The target is the molybdate ABC transporter substrate-binding protein from Spongiibacteraceae, and the binder is a 66-residue minibinder.

Target sequence: MIRIRQIGLLLSLLIGLSTAAAEQLSIAVASNFTAPMREIALEFEKTTGHQLRISYGSSGKFFAQISHGAPFQVFLSADQAKPAALCDAGLAVPASQFSYAIGALALWSPESNTVDEQGVILRTGNFNKLAIANPLLAPYGRAAVEVLKHLKLDEVTRDKWVTGENIAQTYQYVSTGNAEIGFVAVSQVIENGNLKSGSAWILPSDLYSPIKQDAVLLTSAKDNQVAKAFIAYLKGSEAQEIIRAYGYNVAETN

Starting binder, the first reference: DDDDDDDDDDYKKYKKKFKKLKKEIEENGYYDSDTTSKLFYLFIAAQKGGNKKLAKLIADFIAKFD

Predicted starting complex, target first:
């Protein structure tokens, strides 16, 4: 009698412990990485049972939020400098910093015959507006200006520039026809190696400095096993294959 | 404490450097690694030195980066 009731109580406690919710991981992700991150997250959640709470947006805004104490656990930046500064300030784990992707730049138009494979339109000047992300603030904007300077086209095109705050807004200017052409991330126009629509010139990587995108484990999560498991997954071959499918390069020594 | 930070010699030094660098970035349209690195070094120095008001001002300016 008493032993049966105590066994039932223990089973109830074990059942209660087994119903503990899966841990939810808070991740800040640069907006250029939205499409590959959605796939990476689905596969990670499927295989581990953990849930990801992902915020997409400007790496600069996340940097400020993290600096003000926002409880993000992992940060996937559009650059290397912000992760490095967080590490040096004691807000991120230095040994955790790595390049998860190397961004690539395209000149793009939604029109099928506007941008050829050599970007001849930049030289002919047969356009009224050229969309560029803000080169002062955005890595993709810096890269776009480097391309134009390398081609000696920055001065002649300057009056036609339409500046987006970030690469997402810059893409929107082109896709809605506010500018006829623009410099965008390859990840915005390529999926599984194919151009989704329009016409593009995928810029040779030697025309601009590499757009290395780094991730860090934030100090608040230094002992968080789910965060460490996600970082390990992001470095793995399955995640790398997804990342490459969106037109990124992946550093060999990750 | 905002008032303490305003009277600190280190605060005044770093704030002056930040204002000069911010003006240089805004006027020249710099997107090079040297100018950006100097901005981050000032943020780190302010953060580690306990100049939290200045660190927040620098971080808010950095927030424009993508």
């Amino acid at each position: 009698m008493i032993r049966i009731r105590q066994i039932g109580l223990l089973l109830s406690l074990l059942i209660g412990l087994s119903t503990a919710a899966a841990e939810q991981l808070s991740i800040a992700v640069a907006s250029n990485f939205t499409a590959p991150m959605r796939e990476i997250a689905l596969e990670f959640e499927k295989t581990t049972g953990h849930q990801l709470r992902i915020s997409y947006g400007s790496s600069g805004k996340f940097f400020a939020q993290i600096s003000h104490g926002a409880p993000f656990q992992v940060f996937l930046s559009a650059d290397q400098a912000k992760p490095a500064a967080l590490c040096d300030a004691g807000l991120a784990v230095p040994a955790s910093q790595f390049s998860y992707a190397i961004g690539a730049l395209a000149l793009w138009s939604p029109e099928s015959n506007t941008v050829d494979e050599q970007g001849v339109i930049l030289r002919t000047g047969n356009f009224n507006k050229l969309a560029i992300a803000n080169p002062l603030l955005a890595p993709y904007g810096r890269a776009a200006v480097e391309v134009l300077k390398h081609l000696k086209l920055d001065e002649v095109t300057r009056d036609k520039w339409v500046t987006g705050e970030n690469i997402a807004q810059t893409y929107q200017y082109v896709s809605t026809g506010n500018a006829e052409i623009g410099f965008v991330a390859v990840s915005q126009v390529i999926e599984n190696g194919n151009l989704k629509s329009g016409s593009a010139w995928i810029l040779p990587s030697d025309l601009y400095s590499p757009i290395k995108q780094d991730a860090v484990l934030l100090t608040s999560a230094k002992d968080n096993q789910v965060a460490k498991a996600f970082i390990a997954y992001l470095k793995g071959s399955e995640a790398q294959e997804i990342i490459r499918a969106y037109g990124y390069n992946v550093a060999e020594t990750n | 404490d905002d008032d303490d930070d305003d009277d600190d010699d280190d605060y005044k030094k770093y704030k002056k450097k930040f204002k000069k660098l911010k003006k240089e970035i805004e006027e020249n349209g710099y997107y090079d690694s040297d100018t950006t690195s100097k901005l981050f070094y000032l943020f780190i120095a302010a953060q580690k030195g306990g100049n939290k008001k200045l660190a927040k001002l620098i971080a808010d300016f950095i927030a424009k980066f993508d």

Every structure, contact and binding effect described here was computed, and none was measured in the laboratory.

The first step made two substitutions in the binder, F40Q/F65E. The predicted effect was strongly negative, and the reference stayed as it was. In the reference, F40, on helix 2, lay against F63, A81, K82 and A85 of the target. F65, in the loop at the end of the chain, touched L137 and shared a backbone-to-backbone hydrogen bond with G60. The model could not place the variant reliably, so its new contacts cannot be read. A likely reason is that a polar and a charged side chain replaced two aromatic rings that had been resting on largely nonpolar surface. The pair was tried together, so neither change can be blamed alone.

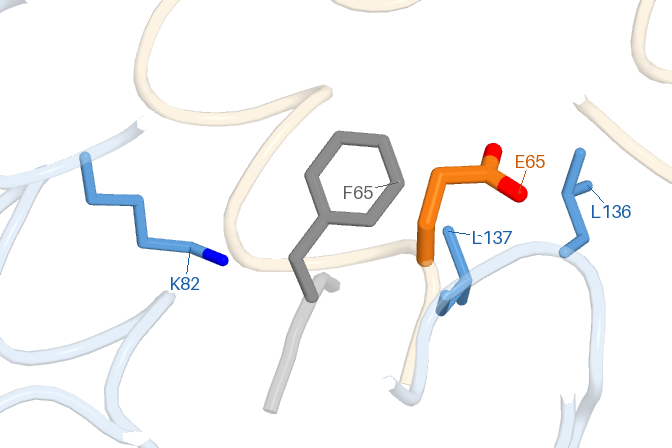
Binder substitution F65E laid onto the earlier design's pose, with the old side chain gray, the new one orange and target residues K82, L136 and L137 blue. In every panel, a dashed line is a polar contact in that particular model; a bond that most other predictions lack is treated as absent in the text.

The second step combined F40L/Q47N/K64Y. It was predicted to impair binding, and the reference was kept. L40 still touched F63, A81 and A85 but lost K82. On the same helix, N47 settled against A89, which Q47 had only grazed. On helix 3, K64 had rested on L137, whereas Y64 made no lasting contact with the target. The binder also moved in the model, bringing F43 to A89, D60 to H68 and A63 to K61. Those gains evidently did not compensate. The smaller, non-aromatic side chain at 40 may have contributed, but three changes came together and their shares cannot be separated.

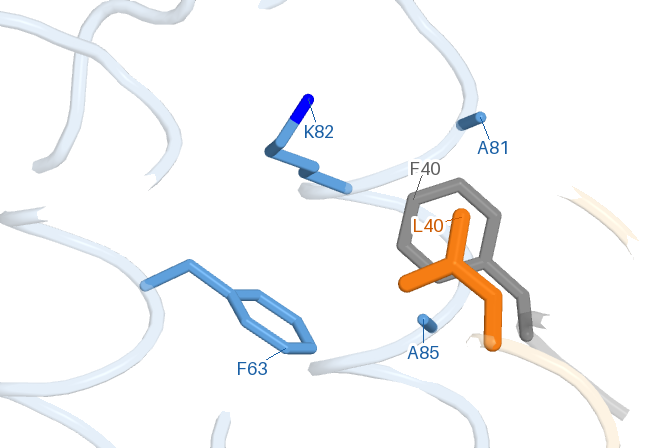
Binder substitution F40L beside target residues F63, A81, K82 and A85.

Next came Y30F/Q47V. The calculation favored this pair, and both substitutions were carried into the new reference. Residue 30 lies in the loop after helix 1. Y30 had scarcely met L136, while F30 reached R142, V145 and K149. V47, on helix 2, now touched H68. Nearby, Y31 gained a hydrogen bond to D79 and contact with it, and Y41 gained contact with A85. In exchange, F40 lost A85 and I44 lost D88. Both substitutions made a side chain less polar, and both new side chains found more to touch, which may explain the gain without showing which one mattered more.

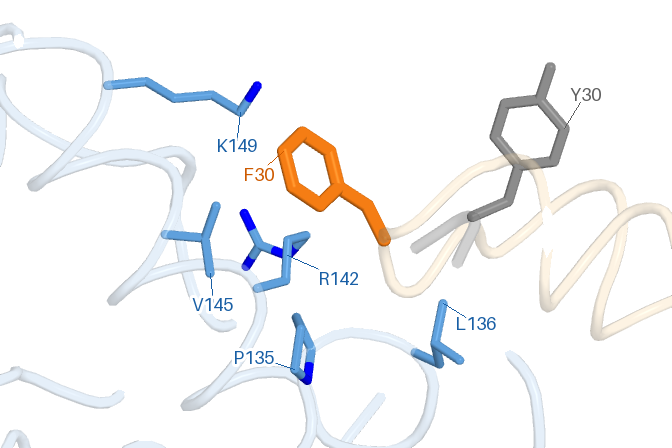
Binder substitution Y30F beside target residues P135, L136, R142, V145 and K149.

The fourth step changed a single residue, the last in the chain: D66Y. Binding was predicted to weaken, so D66 remained. D66 had made a backbone-to-backbone hydrogen bond with L137 and touched N166. Y66 covered much more of the target, meeting A78, A138, P139, Y140 and I167. However, its hydrogen bond with L137 was gone, as was the one between F65 and G60, along with the contacts from Y31 to D79 and from F61 to L137. The large ring probably gained its own contacts at the expense of its neighbors'.

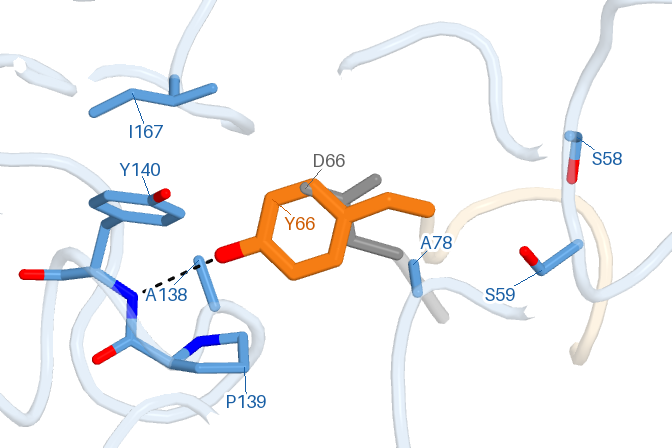
Binder substitution D66Y beside target residues S58, S59, A78, A138, P139, Y140 and I167.

The substitution Y41R, on helix 2, was then tried alone. It was predicted to improve binding by a large margin, and R41 joined the reference. The contacts do not explain this. Y41 had touched A85 and D88 and formed a hydrogen bond to D88, whereas R41 held no lasting contact with the target. Elsewhere, Y31 gained A138, but F61 lost L137 and A63 lost its backbone hydrogen bond to S58. Because nothing else was changed, the predicted gain does belong to this substitution, even though its cause is unclear.

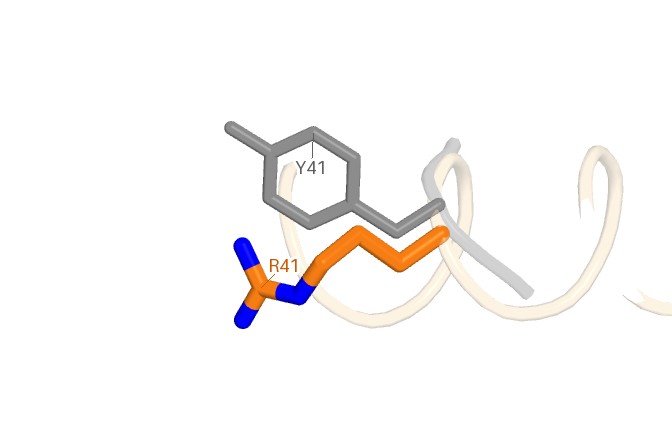
Binder substitution Y41R, with the old binder laid onto the new pose and no target residue close enough to be drawn.

N28E/I62V followed. The predicted effect was close to neutral, and neither substitution was adopted. Residue 28, on helix 1, had no lasting contact with the target either as asparagine or as glutamate. On helix 3, I62 and V62 both rested on F63. Valine is only slightly smaller than isoleucine and just as nonpolar, which fits the small effect.

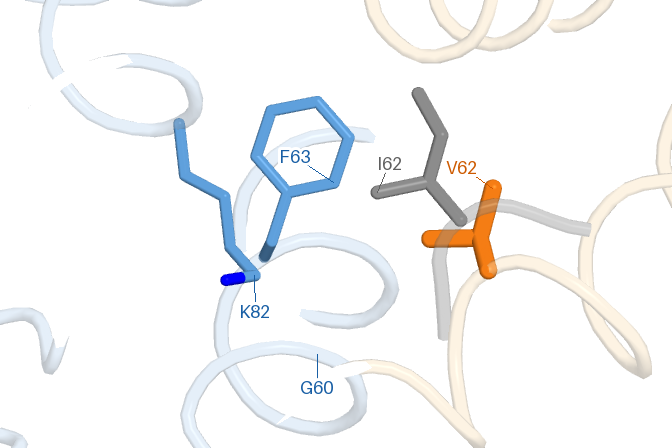
Binder substitution I62V beside target residues G60, F63 and K82.

In the seventh step, F40L was paired with D66E. The pair was disfavored by the calculation, and the reference did not change. L40 touched F63, A81 and A85, exchanging K82 for A85. The backbone of D66 had bonded to K82 and L137. E66 instead formed a salt bridge with K82 and a backbone hydrogen bond to S58, but it also sat near D79, which has the same charge. The binder shifted: D32 and S33 reached L136 and F43 reached A89, while Y31 lost A138 and P139 and I62 lost F63. Repulsion from D79 may have offset some of the salt bridge's benefit, though the pair does not show which substitution did the harm.

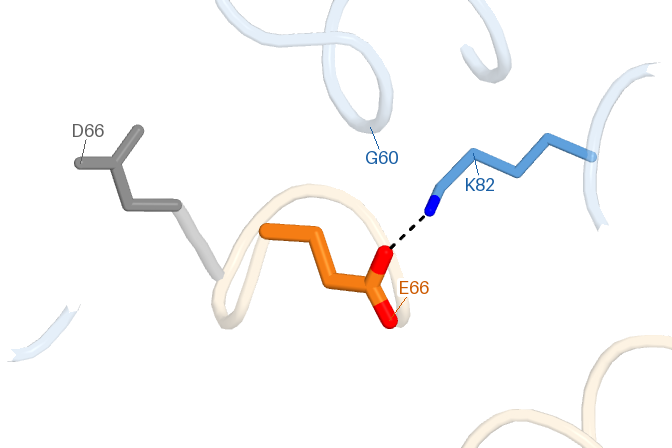
Binder substitution D66E, with the old binder laid onto the new pose, beside target residues G60 and K82.

The same D66E returned in the next step, this time as F30Y/I62V/D66E. The three together were predicted to improve binding, and all were carried forward, so position 30 was tyrosine again, as in the starting design. F30 had by now only skimmed L136. Y30 formed hydrogen bonds to D79 and K82 and a backbone-to-backbone one with L136. V62 kept F63 and added K82. E66 kept the backbone bonds to K82 and L137, and its side chain added hydrogen bonds to S31 and to the backbone of I167, as well as contact with A138, P139 and N166. The added polar contacts are a plausible reason for the gain, but credit cannot be divided among the three.

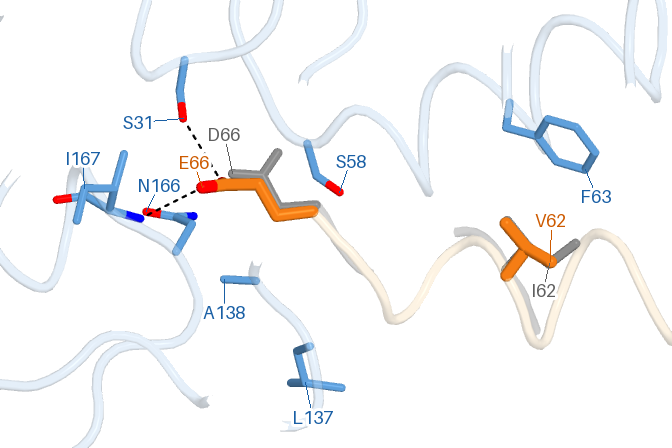
Binder substitutions D66E and I62V beside target residues S31, S58, F63, L137, A138, N166 and I167.

Two helix 2 positions were changed next, I44Y/K48E. The predicted effect was negative, and the reference was retained. I44 had lain against D88 and A89, and Y44 kept only D88. The side chain of K48 had made a hydrogen bond to the backbone of D88, and E48 made no lasting contact. Placing a negative charge near the acidic D88 is a likely drawback, although the change at 44 may have added to it.

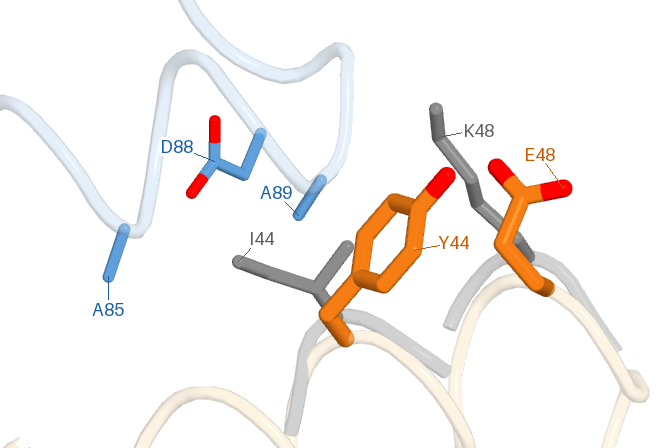
Binder substitutions I44Y and K48E beside target residues A85, D88 and A89.

At the tenth step, A63E was tested alone on helix 3. The calculation saw almost no difference, and A63 was kept. A63 had touched K61, and E63 touched both K61 and A64. Around it, Y30 gained P135 and E66 gained I167, but E66 lost its hydrogen bond to S31. An acidic side chain is compatible in charge with K61, which may be why the larger residue was tolerated.

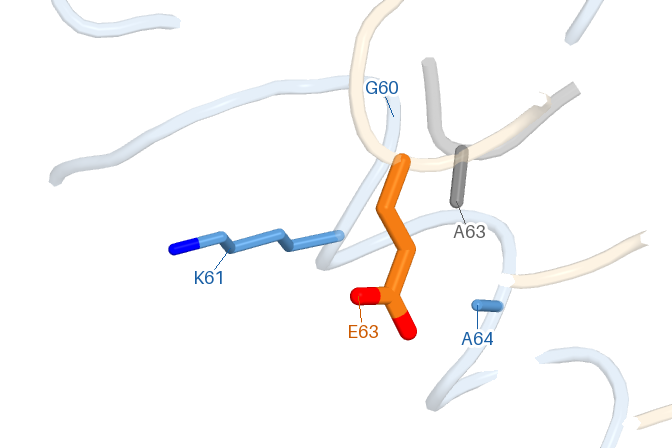
Binder substitution A63E beside target residues G60, K61 and A64.

The step after that joined F40W/V62F/E66I. It was predicted to impair binding severely, and none of the three was kept. In the reference, F40 lay on F63, A81, K82 and A85, V62 on F63 and K82, and E66 held its network of hydrogen bonds. The variant had no reliable modelled position, so its contacts cannot be compared. Isoleucine cannot replace the side-chain hydrogen bonds of glutamate, which may be part of the problem, but the larger rings at 40 and 62 were introduced at the same time.

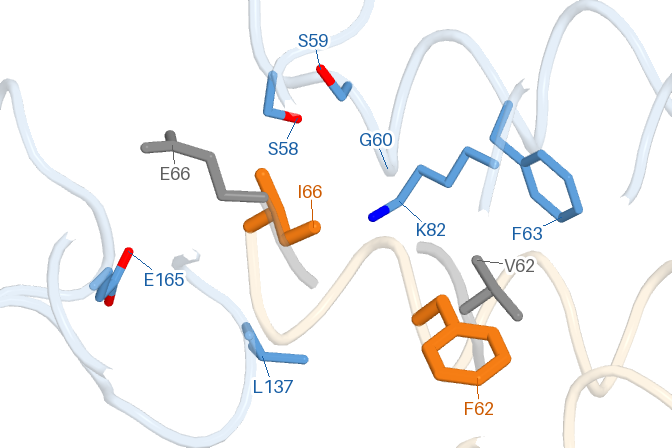
Binder substitutions E66I and V62F beside target residues S58, S59, G60, F63, K82, L137 and E165.

A59E, also on helix 3, was examined by itself. The predicted change was negligible, and A59 stayed. A59 had touched F63 and A64. E59 gave up F63, kept A64 and gained a hydrogen bond to H68. Y30 also picked up P135, R41 picked up A85 and K48 picked up A89, while E66 lost P139. The new polar contact may roughly have paid for the lost nonpolar one.

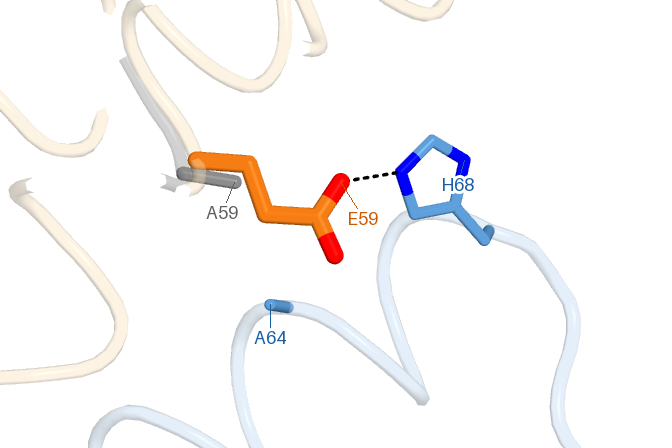
Binder substitution A59E, with the old binder laid onto the new pose, beside target residues A64 and H68.

Then came G29K/I44F. The predicted effect was strongly negative, and the reference stood. The contacts offer little explanation. G29, in the loop before Y30, had brushed L136, and K29 brushed P135 and L136. F44 touched D88 and A89 exactly as I44 had. The only other recorded difference was that E66 lost P139. The cause, and which substitution was responsible, remain open.

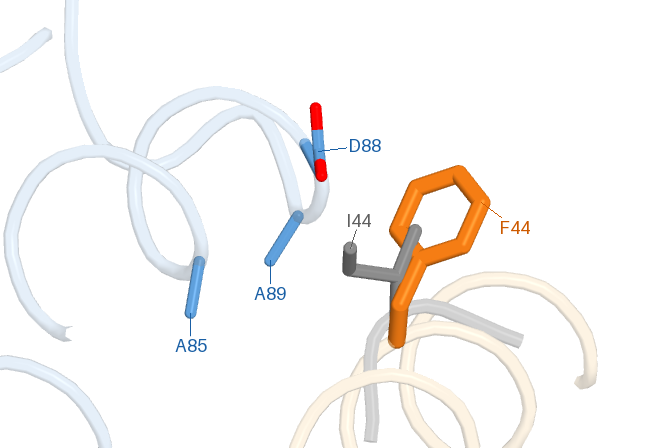
Binder substitution I44F beside target residues A85, D88 and A89.

Position 44 changed again in F40L/I44Q. This pair was strongly disfavored by the calculation and was not carried forward. L40 touched the same four target residues as F40: F63, A81, K82 and A85. Q44 kept D88 but lost A89, and E66 lost both its hydrogen bond to S31 and its contact with P139, while Y31 gained L136. Putting a polar side chain where isoleucine had met A89 is a plausible weakness, but the loss of the aromatic ring at 40 cannot be excluded.

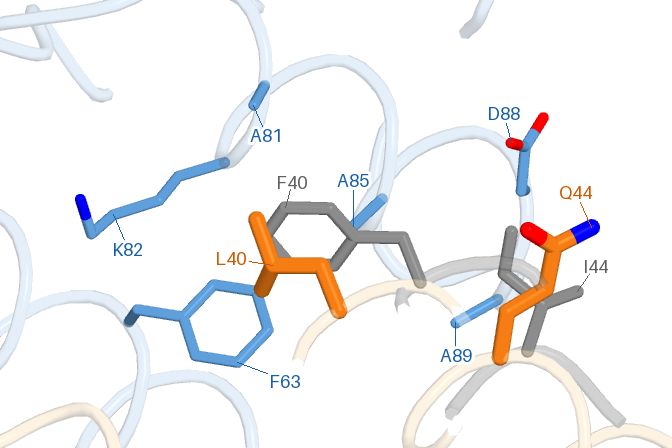
Binder substitutions F40L and I44Q beside target residues F63, A81, K82, A85, D88 and A89.

The fifteenth step was Y31Q/F43Y. Binding was predicted to suffer, and the reference remained in place. Y31, in the loop after helix 1, had rested on A138, P139 and R142, and Q31 held nothing lasting. On helix 2, Y43 kept F63 and S67 and added A64 and a hydrogen bond to H68. Y30 gained contacts with P135, L136 and L137, but F65 lost L136 and E66 lost S31 and P139. The loss of the aromatic side chain at 31 is the likelier cause, since Y43 gained contacts, but the pair does not prove it.

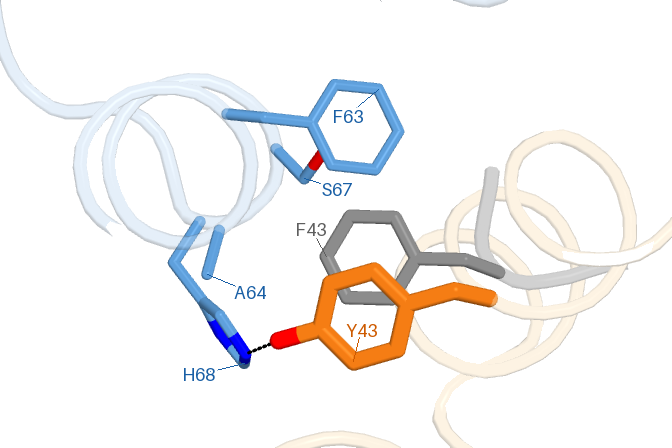
Binder substitution F43Y, with the old binder laid onto the new pose, beside target residues F63, A64, S67 and H68.

The best design overall was therefore the reference set at the eighth step. It differs from the starting binder by Y41R, Q47V, I62V and D66E, and is predicted to bind far better.

Final binder: DDDDDDDDDDYKKYKKKFKKLKKEIEENGYYDSDTTSKLFRLFIAAVKGGNKKLAKLIADFVAKFE

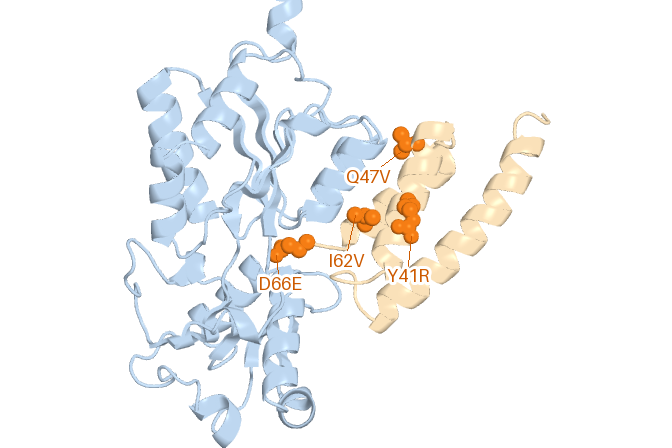
The whole final complex, with the target pale blue, the binder pale orange and the side chains that differ from the start shown as orange spheres.

What the predictions favor for this target is a nonpolar center with polar contacts around it. On helix 2, F40 and F43 cover a patch that includes F63, A81, A85 and the K82 side chain. Leucine, glutamine and tryptophan at 40 appeared only in disfavored combinations, so phenylalanine is the safest choice there, though no variant tested the position alone. I44 meets D88 and A89, and tyrosine, phenylalanine and glutamine there also appeared only in disfavored pairs. A lysine at 48 suits the backbone of D88, and glutamate there is best avoided, with the same reservation about pairing. Valine at 47 came in with a favored pair.

On helix 3, small or modest side chains serve well. Isoleucine and valine both suit position 62, while alanine and glutamate looked nearly equivalent at 59 and at 63. In the loops, an aromatic residue at 31 appears useful against A138, P139 and R142. Position 30 accepted both phenylalanine and tyrosine in favored combinations, and tyrosine can bond to D79 and K82. F65 offers a ring to L136 and L137 while its backbone bonds to S58 and G60. At 66, glutamate can reach S31 and I167, but its value depended on the accompanying changes, and tyrosine was unfavorable on its own. The clearest single gain, arginine at 41, is worth keeping, with the caution that its contacts do not reveal why.